# Nanobody side chains against an HxlR-type protein

The target is an HxlR-type helix-turn-helix domain-containing protein from Lactobacillaceae, and the sequence shown may be just one domain of it. The site spans helical surfaces, two strands and adjoining loops, mixing aromatic rings and prolines with positively charged side chains.

Target sequence: MIENKKALSETNVITALSTLKGKWIIPILIQICAGNIHFGTLLRSVPNINPRSLAHSLKFLENEGVLQKEDCHTIPPKFAYHLTPKGNALKPILHALDDWTNDYH

Starting nanobody: EVQLVESGGGLVQPGGSLRLSCAASGRTSGIVRMGWFRQAPGQEREFVALIILSDGPTDYSDSAKGRFTISRDNAKNTVYLQMNSLKPEDTGVYFCAAYDDGGEEPDYWGQGTQVTVSS

Co-folded model of the target and the binder:
């Protein structure tokens, strides 16, 4: 496969890594991709996370434009967290990081 | 505004049981999670248990696991903490807490109910 070459922006790459560096960010994104999109199911599915850390990380991802929150209009209230287009664009990036680790570990 | 009222505290011998209740009133339709914290004299308030009201998942501190059970009755806007196998270390004021959407920390607190475990 012929790879198109574009000059790397140091600033852009560092910015992307700072979005992903939080202890819980990648684990949460993996579980969202697997269909665990509610606070309660995320709490159960992300190993060792506590509710305060989950709330903080979800708010961070929402503020970064990676997730958006949907009100399910229930009583008591329930919210679903969905990947935005920006968030969906992270999927092939995460797969590439996984492949790289597997290939050269 | 949300008001939380705890009840069920008291004096109990080690090995005994207590059931705490917390009734929520006011504008409760925005509350997504409720839980319990406790504070011993001279100590920081510490997490005990939490429940997600919509679908029921729970979380417990290490000291509560296996001995305490949180439950909910959404029709009554009430959560309960069943405390079994109580130890002197469980002595303290137990506070009910409630969370609005997205809250990292509780948005509402009750007045607290005293639990004393003493031989």
């Amino acid at each position: 496969m012929i790879e198109n070459k574009k000059a790397l922006s140091e600033t852009n790459v560092i910015t992307a890594l700072s979005t992903l560096k939080g202890k819980w960010i990648i684990p949460i994104l993996i579980q969202i991709c697997a269909g665990n999109i509610h606070f309660g199911t995320l709490l159960r599915s992300v190993p060792n996370i506590n509710p305060r850390s989950l709330a903080h990380s979800l708010k961070f991802l929402e503020n970064e434009g990676v997730l958006q929150k949907e009100d399910c209009h229930t009583i008591p209230p329930k919210f679903a967290y969905h990947l935005t287009p920006k968030g969906n664009a992270l999927k092939p990036i995460l797969h590439a990081l996984d492949d790289w680790t597997n290939d050269y570990h | 505004e949300v008001q939380l009222v705890e009840s069920g505290g008291g004096l109990v011998q080690p090995g005994g049981s207590l059931r705490l209740s917390c009734a929520a009133s006011g504008r409760t339709s925005g509350i997504v999670r409720m839980g319990w914290f406790r504070q011993a004299p001279g100590q920081e308030r510490e997490f005990v248990a939490l429940i997600i009201l919509s679908d029921g998942p729970t979380d417990y501190s290490d000291s509560a696991k296996g001995r305490f059970t949180i439950s909910r009755d959404n029709a009554k806007n009430t959560v309960y903490l069943q405390m079994n196998s109580l130890k002197p270390e469980d002595t303290g004021v137990y506070f009910c807490a409630a969370y609005d959407d997205g809250g990292e920390e509780p948005d509402y607190w009750g007045q607290g109910t005293q639990v004393t475990v003493s031989s």

All structures and changes in binding here come from computation, not measurement. Residues are numbered sequentially along each chain, without an antibody numbering scheme. Each step makes one replacement in the incumbent, the best design so far.

## The CDR3 and CDR1 loops

Step 1. Binder E104, in CDR3, rests against target A55 and H56 and hydrogen-bonds to H56. After E104W, is the nanobody expected to bind more or less avidly?

Prediction: Much less avidly. No reliable bound structure emerges. Tryptophan removes the carboxylate that partners H56, and its large ring may fit poorly against this helix.

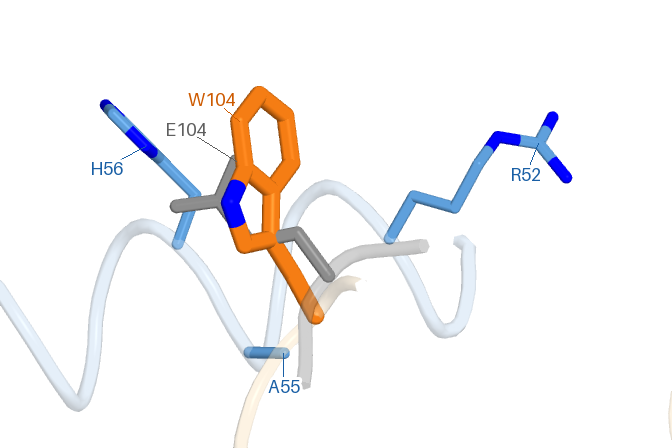
E104W beside target R52, A55 and H56, with the old side chain gray, the new one orange and target residues blue. Here and below, any dashes link polar atoms that lie close in one sampled model; the text goes by what most predictions agree on, which may be fewer bonds.

Step 2. Binder D101, also in CDR3, lies against target K69 and F79 and forms a salt bridge with K69. Is the D101Y variant predicted to bind worse than the incumbent?

Prediction: Yes, far worse, and its position on the target becomes uncertain. Tyrosine cannot keep the salt bridge and needs much more room, and either could be responsible.

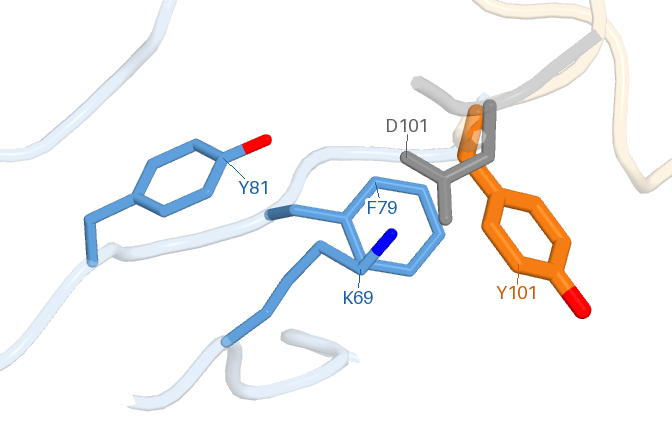
D101Y with target K69, F79 and Y81.

Step 3. Binder G30, in CDR1, only grazes target P77. If G30D were made, would you expect a stronger or weaker binder?

Prediction: Weaker. Aspartate makes the same marginal contact, so the contacts do not explain the loss. The loop may need glycine's backbone freedom.

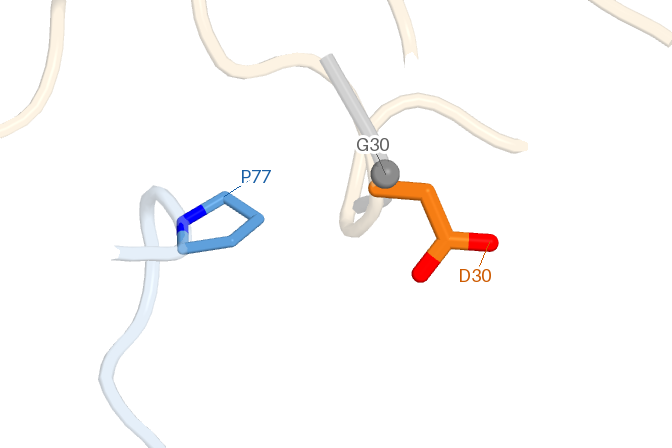
G30D near target P77.

## CDR2 along the target surface

Step 4. Binder D59, in CDR2, sits against target P51. Does the D59V variant gain or lose predicted affinity?

Prediction: It loses a great deal, and the complex cannot be modelled with confidence. Although valine looks like a natural neighbour for proline, this position may need aspartate's polarity or charge.

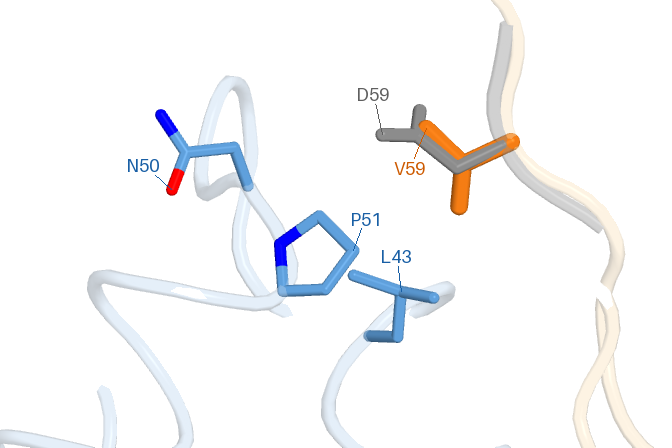
D59V laid onto the earlier design's pose, with target L43, N50 and P51.

Step 5. Binder T58, next door, only brushes target L43. Does T58F improve modelled binding, or is it a liability?

Prediction: It is a serious liability, leaving no dependable binding pose. So faint an original contact explains little, but the ring may crowd the interface or disturb CDR2.

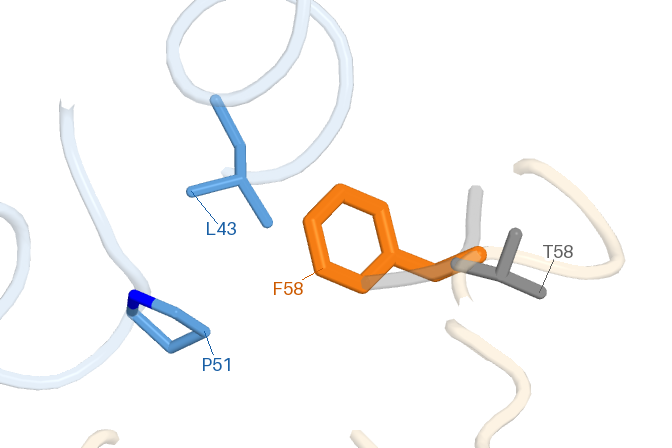
T58F with target L43 and P51.

Step 6. Binder S54, in CDR2, lies against target K78. After S54R, should the nanobody bind more or less avidly?

Prediction: Far less avidly, with no convincing placement on the target. A long, positive side chain near target K78 and R44 plausibly brings both crowding and repulsion.

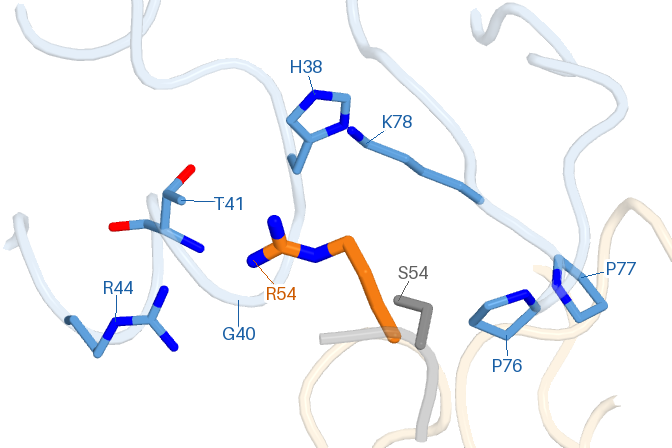
S54R with target residues including R44, P76, P77 and K78.

## Further positions in CDR3 and CDR1

Step 7. Binder G102, in CDR3, makes only glancing contact with target A55. Is G102E expected to bind worse than the incumbent?

Prediction: No, it is better, and it becomes the incumbent. The glutamate packs against target F39, F79 and Y81 and hydrogen-bonds to Y81. Its methylene groups can lie against aromatic rings while its carboxylate meets the tyrosine hydroxyl. These gains apparently outweigh the accompanying loss of the salt bridge from binder D101 to target K69.

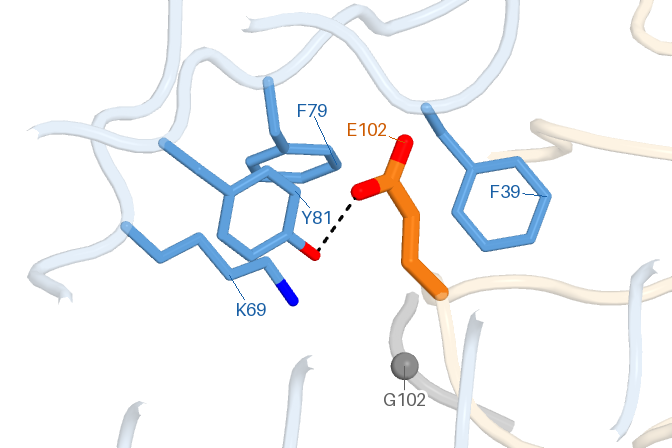
G102E with target F39, K69, F79 and Y81.

Step 8. Binder V32, in CDR1, rests on target P77. If V32I were made, would you predict a stronger or weaker binder?

Prediction: Weaker. Isoleucine still rests on P77 and finds no new partner. The contacts leave the loss unexplained, though the extra carbon may overfill a snug fit.

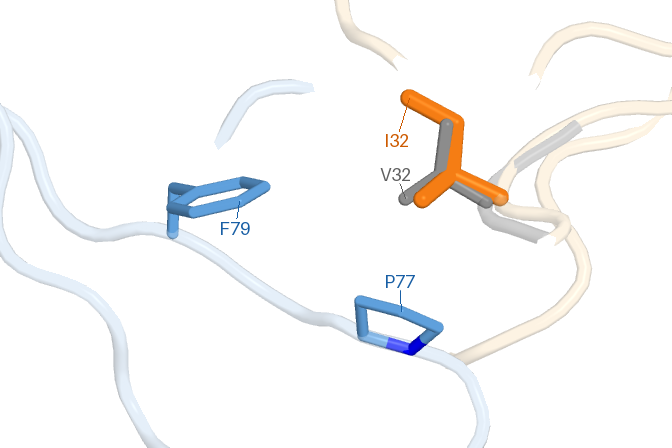
V32I with target P77 and F79.

## CDR2 and CDR1 around the target's F39 and P76

Step 9. Binder D55, in CDR2, lightly touches target G40, T41, R44 and K78. Does the D55E variant gain or lose affinity in the model?

Prediction: It gains affinity and takes over as incumbent, keeping G102E. The glutamate hydrogen-bonds to the backbone of target G40 and T41 and packs against G40 and K78. Its extra methylene probably lets the carboxylate reach the start of the helix, where exposed backbone NH groups favor a negative charge.

Elsewhere, binder S54 gains a hydrogen bond to the backbone of target P77. A salt bridge that the previous incumbent has between binder E104 and target R52 is lost.

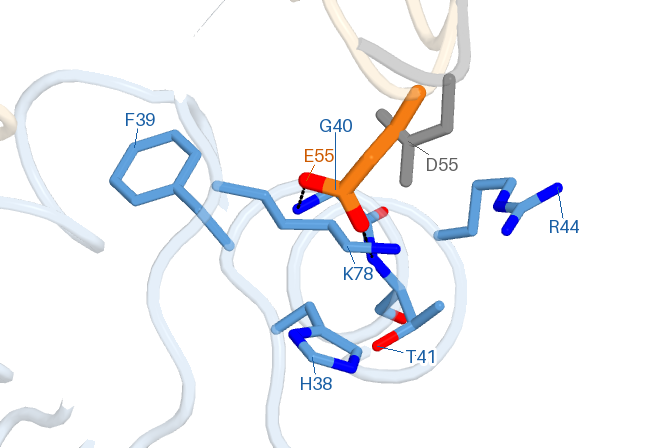
D55E with target residues including G40, T41, R44 and K78.

Step 10. Binder L53, in CDR2, packs against target P76. Is L53Y expected to improve binding, or to be a liability?

Prediction: It is a major liability. Tyrosine still meets P76, but binder S54 and framework residue N74 lose contact with that proline, and S54 gives up its hydrogen bond to target P77. Binder S54 now leans on target K78, and binder E104 regains its salt bridge with target R52, evidently without making up the difference. The bulky ring may displace its neighbours.

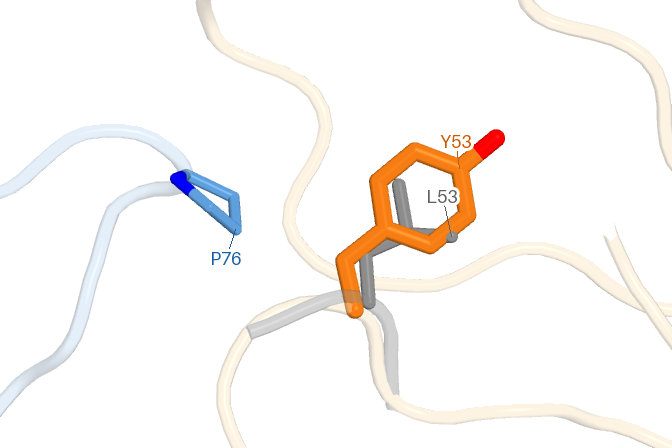
L53Y against target P76.

Step 11. Binder R33, in CDR1, lies against target F39. After R33E, is the nanobody predicted to bind more or less avidly?

Prediction: Much less avidly. The nanobody adopts a different pose, in which E33 packs against target R52, forms a salt bridge with it and hydrogen-bonds to target H56. Those attractive contacts come at the cost of the original arrangement, perhaps because a carboxylate is a poor partner for the face of the F39 ring.

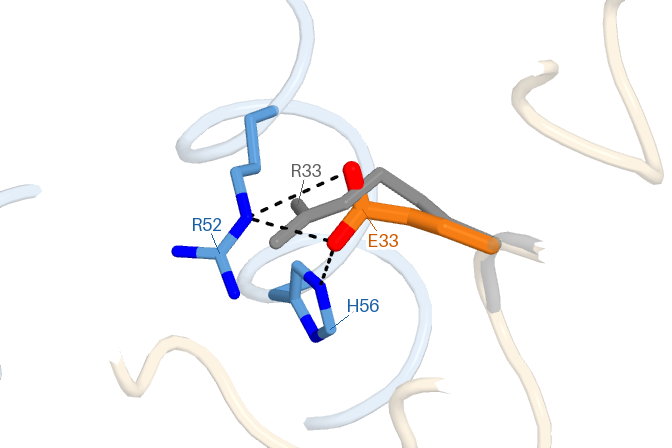
R33E with target R52 and H56, the old binder laid onto the new pose.

Step 12. Binder E55 hydrogen-bonds to the backbone of target G40 and T41 and packs against G40 and K78. Would E55R be modelled as binding worse than the incumbent?

Prediction: Yes, much worse, with no trustworthy structure for the complex. Arginine cannot accept hydrogen bonds from backbone NH groups through its guanidinium, and its positive charge is probably unwelcome beside target K78.

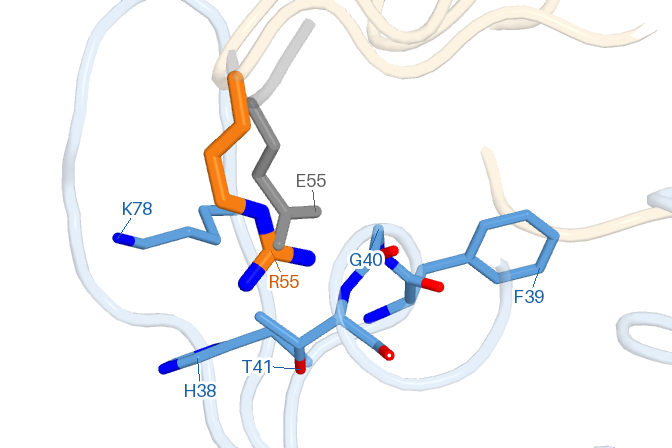
E55R laid onto the earlier design's pose, with target residues including G40, T41 and K78.

Step 13. The incumbent still has E55 bonded to the backbone of target G40 and T41. If E55T were made, would you expect a stronger or weaker binder?

Prediction: Far weaker, again without a settled pose. Threonine can form hydrogen bonds but is short and uncharged. Together with aspartate and arginine, it suggests that this position needs both reach and negative charge.

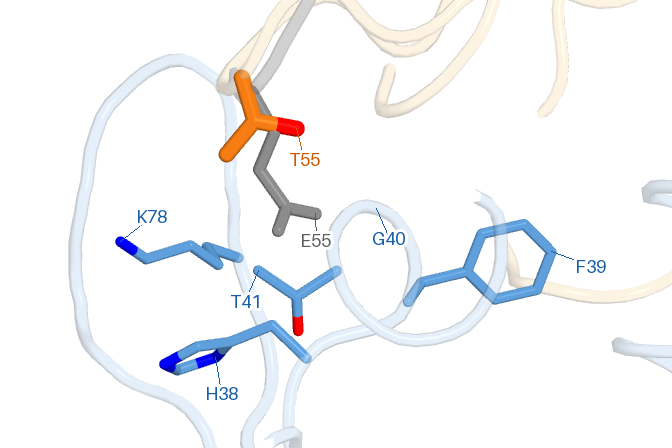
E55T laid onto the earlier design's pose, with target residues including G40, T41 and K78.

Step 14. Binder D59 remains against target P51. Does the D59L variant gain or lose computed affinity?

Prediction: It loses heavily, and no clear binding mode is found. Leucine resembles aspartate in shape more than valine does, so the two results point toward a need for the polar, charged group. The P51 contact alone does not reveal why.

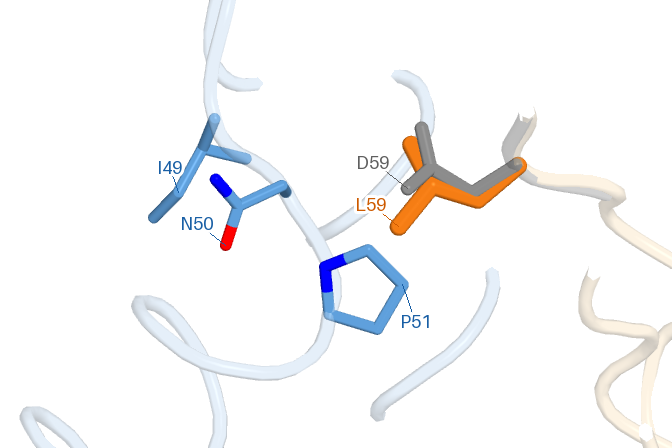
D59L laid onto the earlier design's pose, with target I49, N50 and P51.

Step 15. Binder L53 still covers target P76. Should L53R improve binding, or prove a liability?

Prediction: It is a severe liability. Arginine keeps the P76 contact, but in CDR3, binder E102 loses its packing against target F39 and binder E104 loses its packing against target R52. As with tyrosine, a larger, more polar side chain seems to unsettle other parts of the interface.

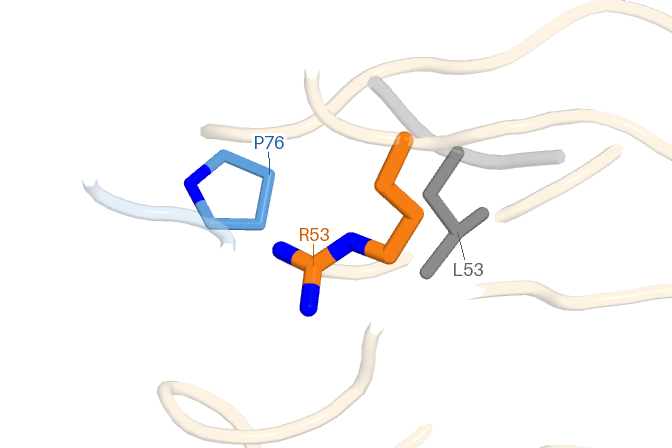
L53R against target P76.

Step 16. Binder R33 continues to lie on target F39. After R33F, is the nanobody expected to bind more or less avidly?

Prediction: More avidly, so R33F joins G102E and D55E in the incumbent. Phenylalanine keeps the F39 contact, and a neutral aromatic ring probably suits it better than either charged residue.

The surroundings also shift: binder S29 meets target I75, and binder E104 recovers its salt bridge with target R52. Meanwhile binder I52 leaves target L43, binder N74 leaves target P76, and binder S54 loses its hydrogen bond to target P77.

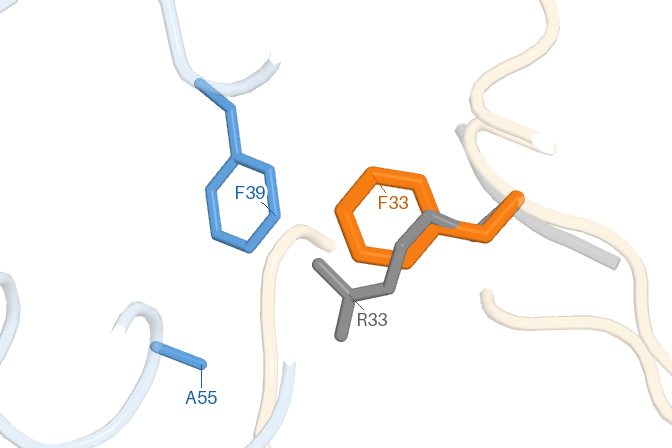
R33F with target F39 and A55.

Step 17. Binder L53 packs against target P76 in this incumbent too. Is L53V predicted to bind worse?

Prediction: Yes, worse, though the drop is smaller than those seen for tyrosine and arginine. Valine still touches P76, but binder S29 loses contact with target I75. Leucine's size and shape may be what seats the nanobody against this target loop.

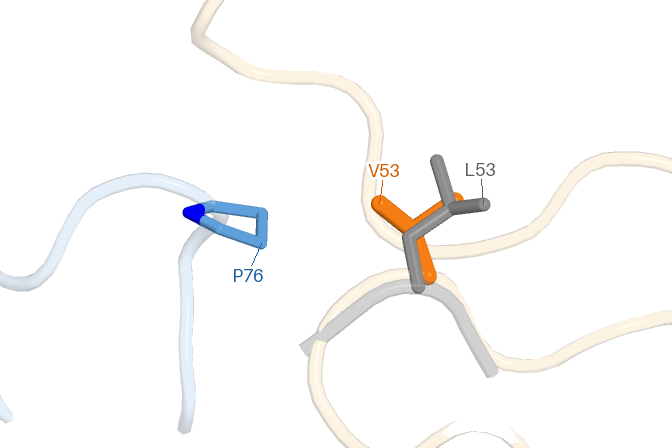
L53V against target P76.

## The whole interface

The best design carries R33F, D55E and G102E. It is predicted to bind far better than the starting nanobody, with a confidently modelled interface.

Final nanobody: EVQLVESGGGLVQPGGSLRLSCAASGRTSGIVFMGWFRQAPGQEREFVALIILSEGPTDYSDSAKGRFTISRDNAKNTVYLQMNSLKPEDTGVYFCAAYDDEGEEPDYWGQGTQVTVSS

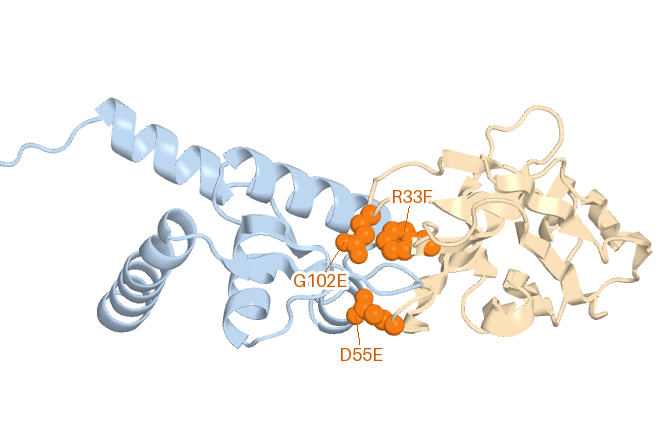
The final complex, with the target pale blue, the binder pale orange and side chains that differ from the start shown as orange spheres.

The predictions favor glutamates that reach specific partners. Binder E55 bonds to the backbone of target G40 and T41, E102 to target Y81 while packing on F39 and F79, and E104 to target H56 and R52. Binder E105 also pairs with target R52, although no step tests it.

Against the target's rings, the predictions favor well-fitted nonpolar side chains: binder F33 on target F39, L53 on target P76 and V32 on target P77. Binder I52 adds untested packing on target F39, as does binder L50 on target P51. The models also prefer keeping binder G30, S54, T58, D59 and D101 over the alternatives tried.

The changes to avoid, by these predictions, are arginine at binder positions 53 to 55, bulky aromatics at 53, 58, 101 or 104, hydrophobic side chains at 59, and acids at 30 or 33. Negative charge is favored only at particular positions, and even conservative size changes at 32 and 53 are expected to weaken binding.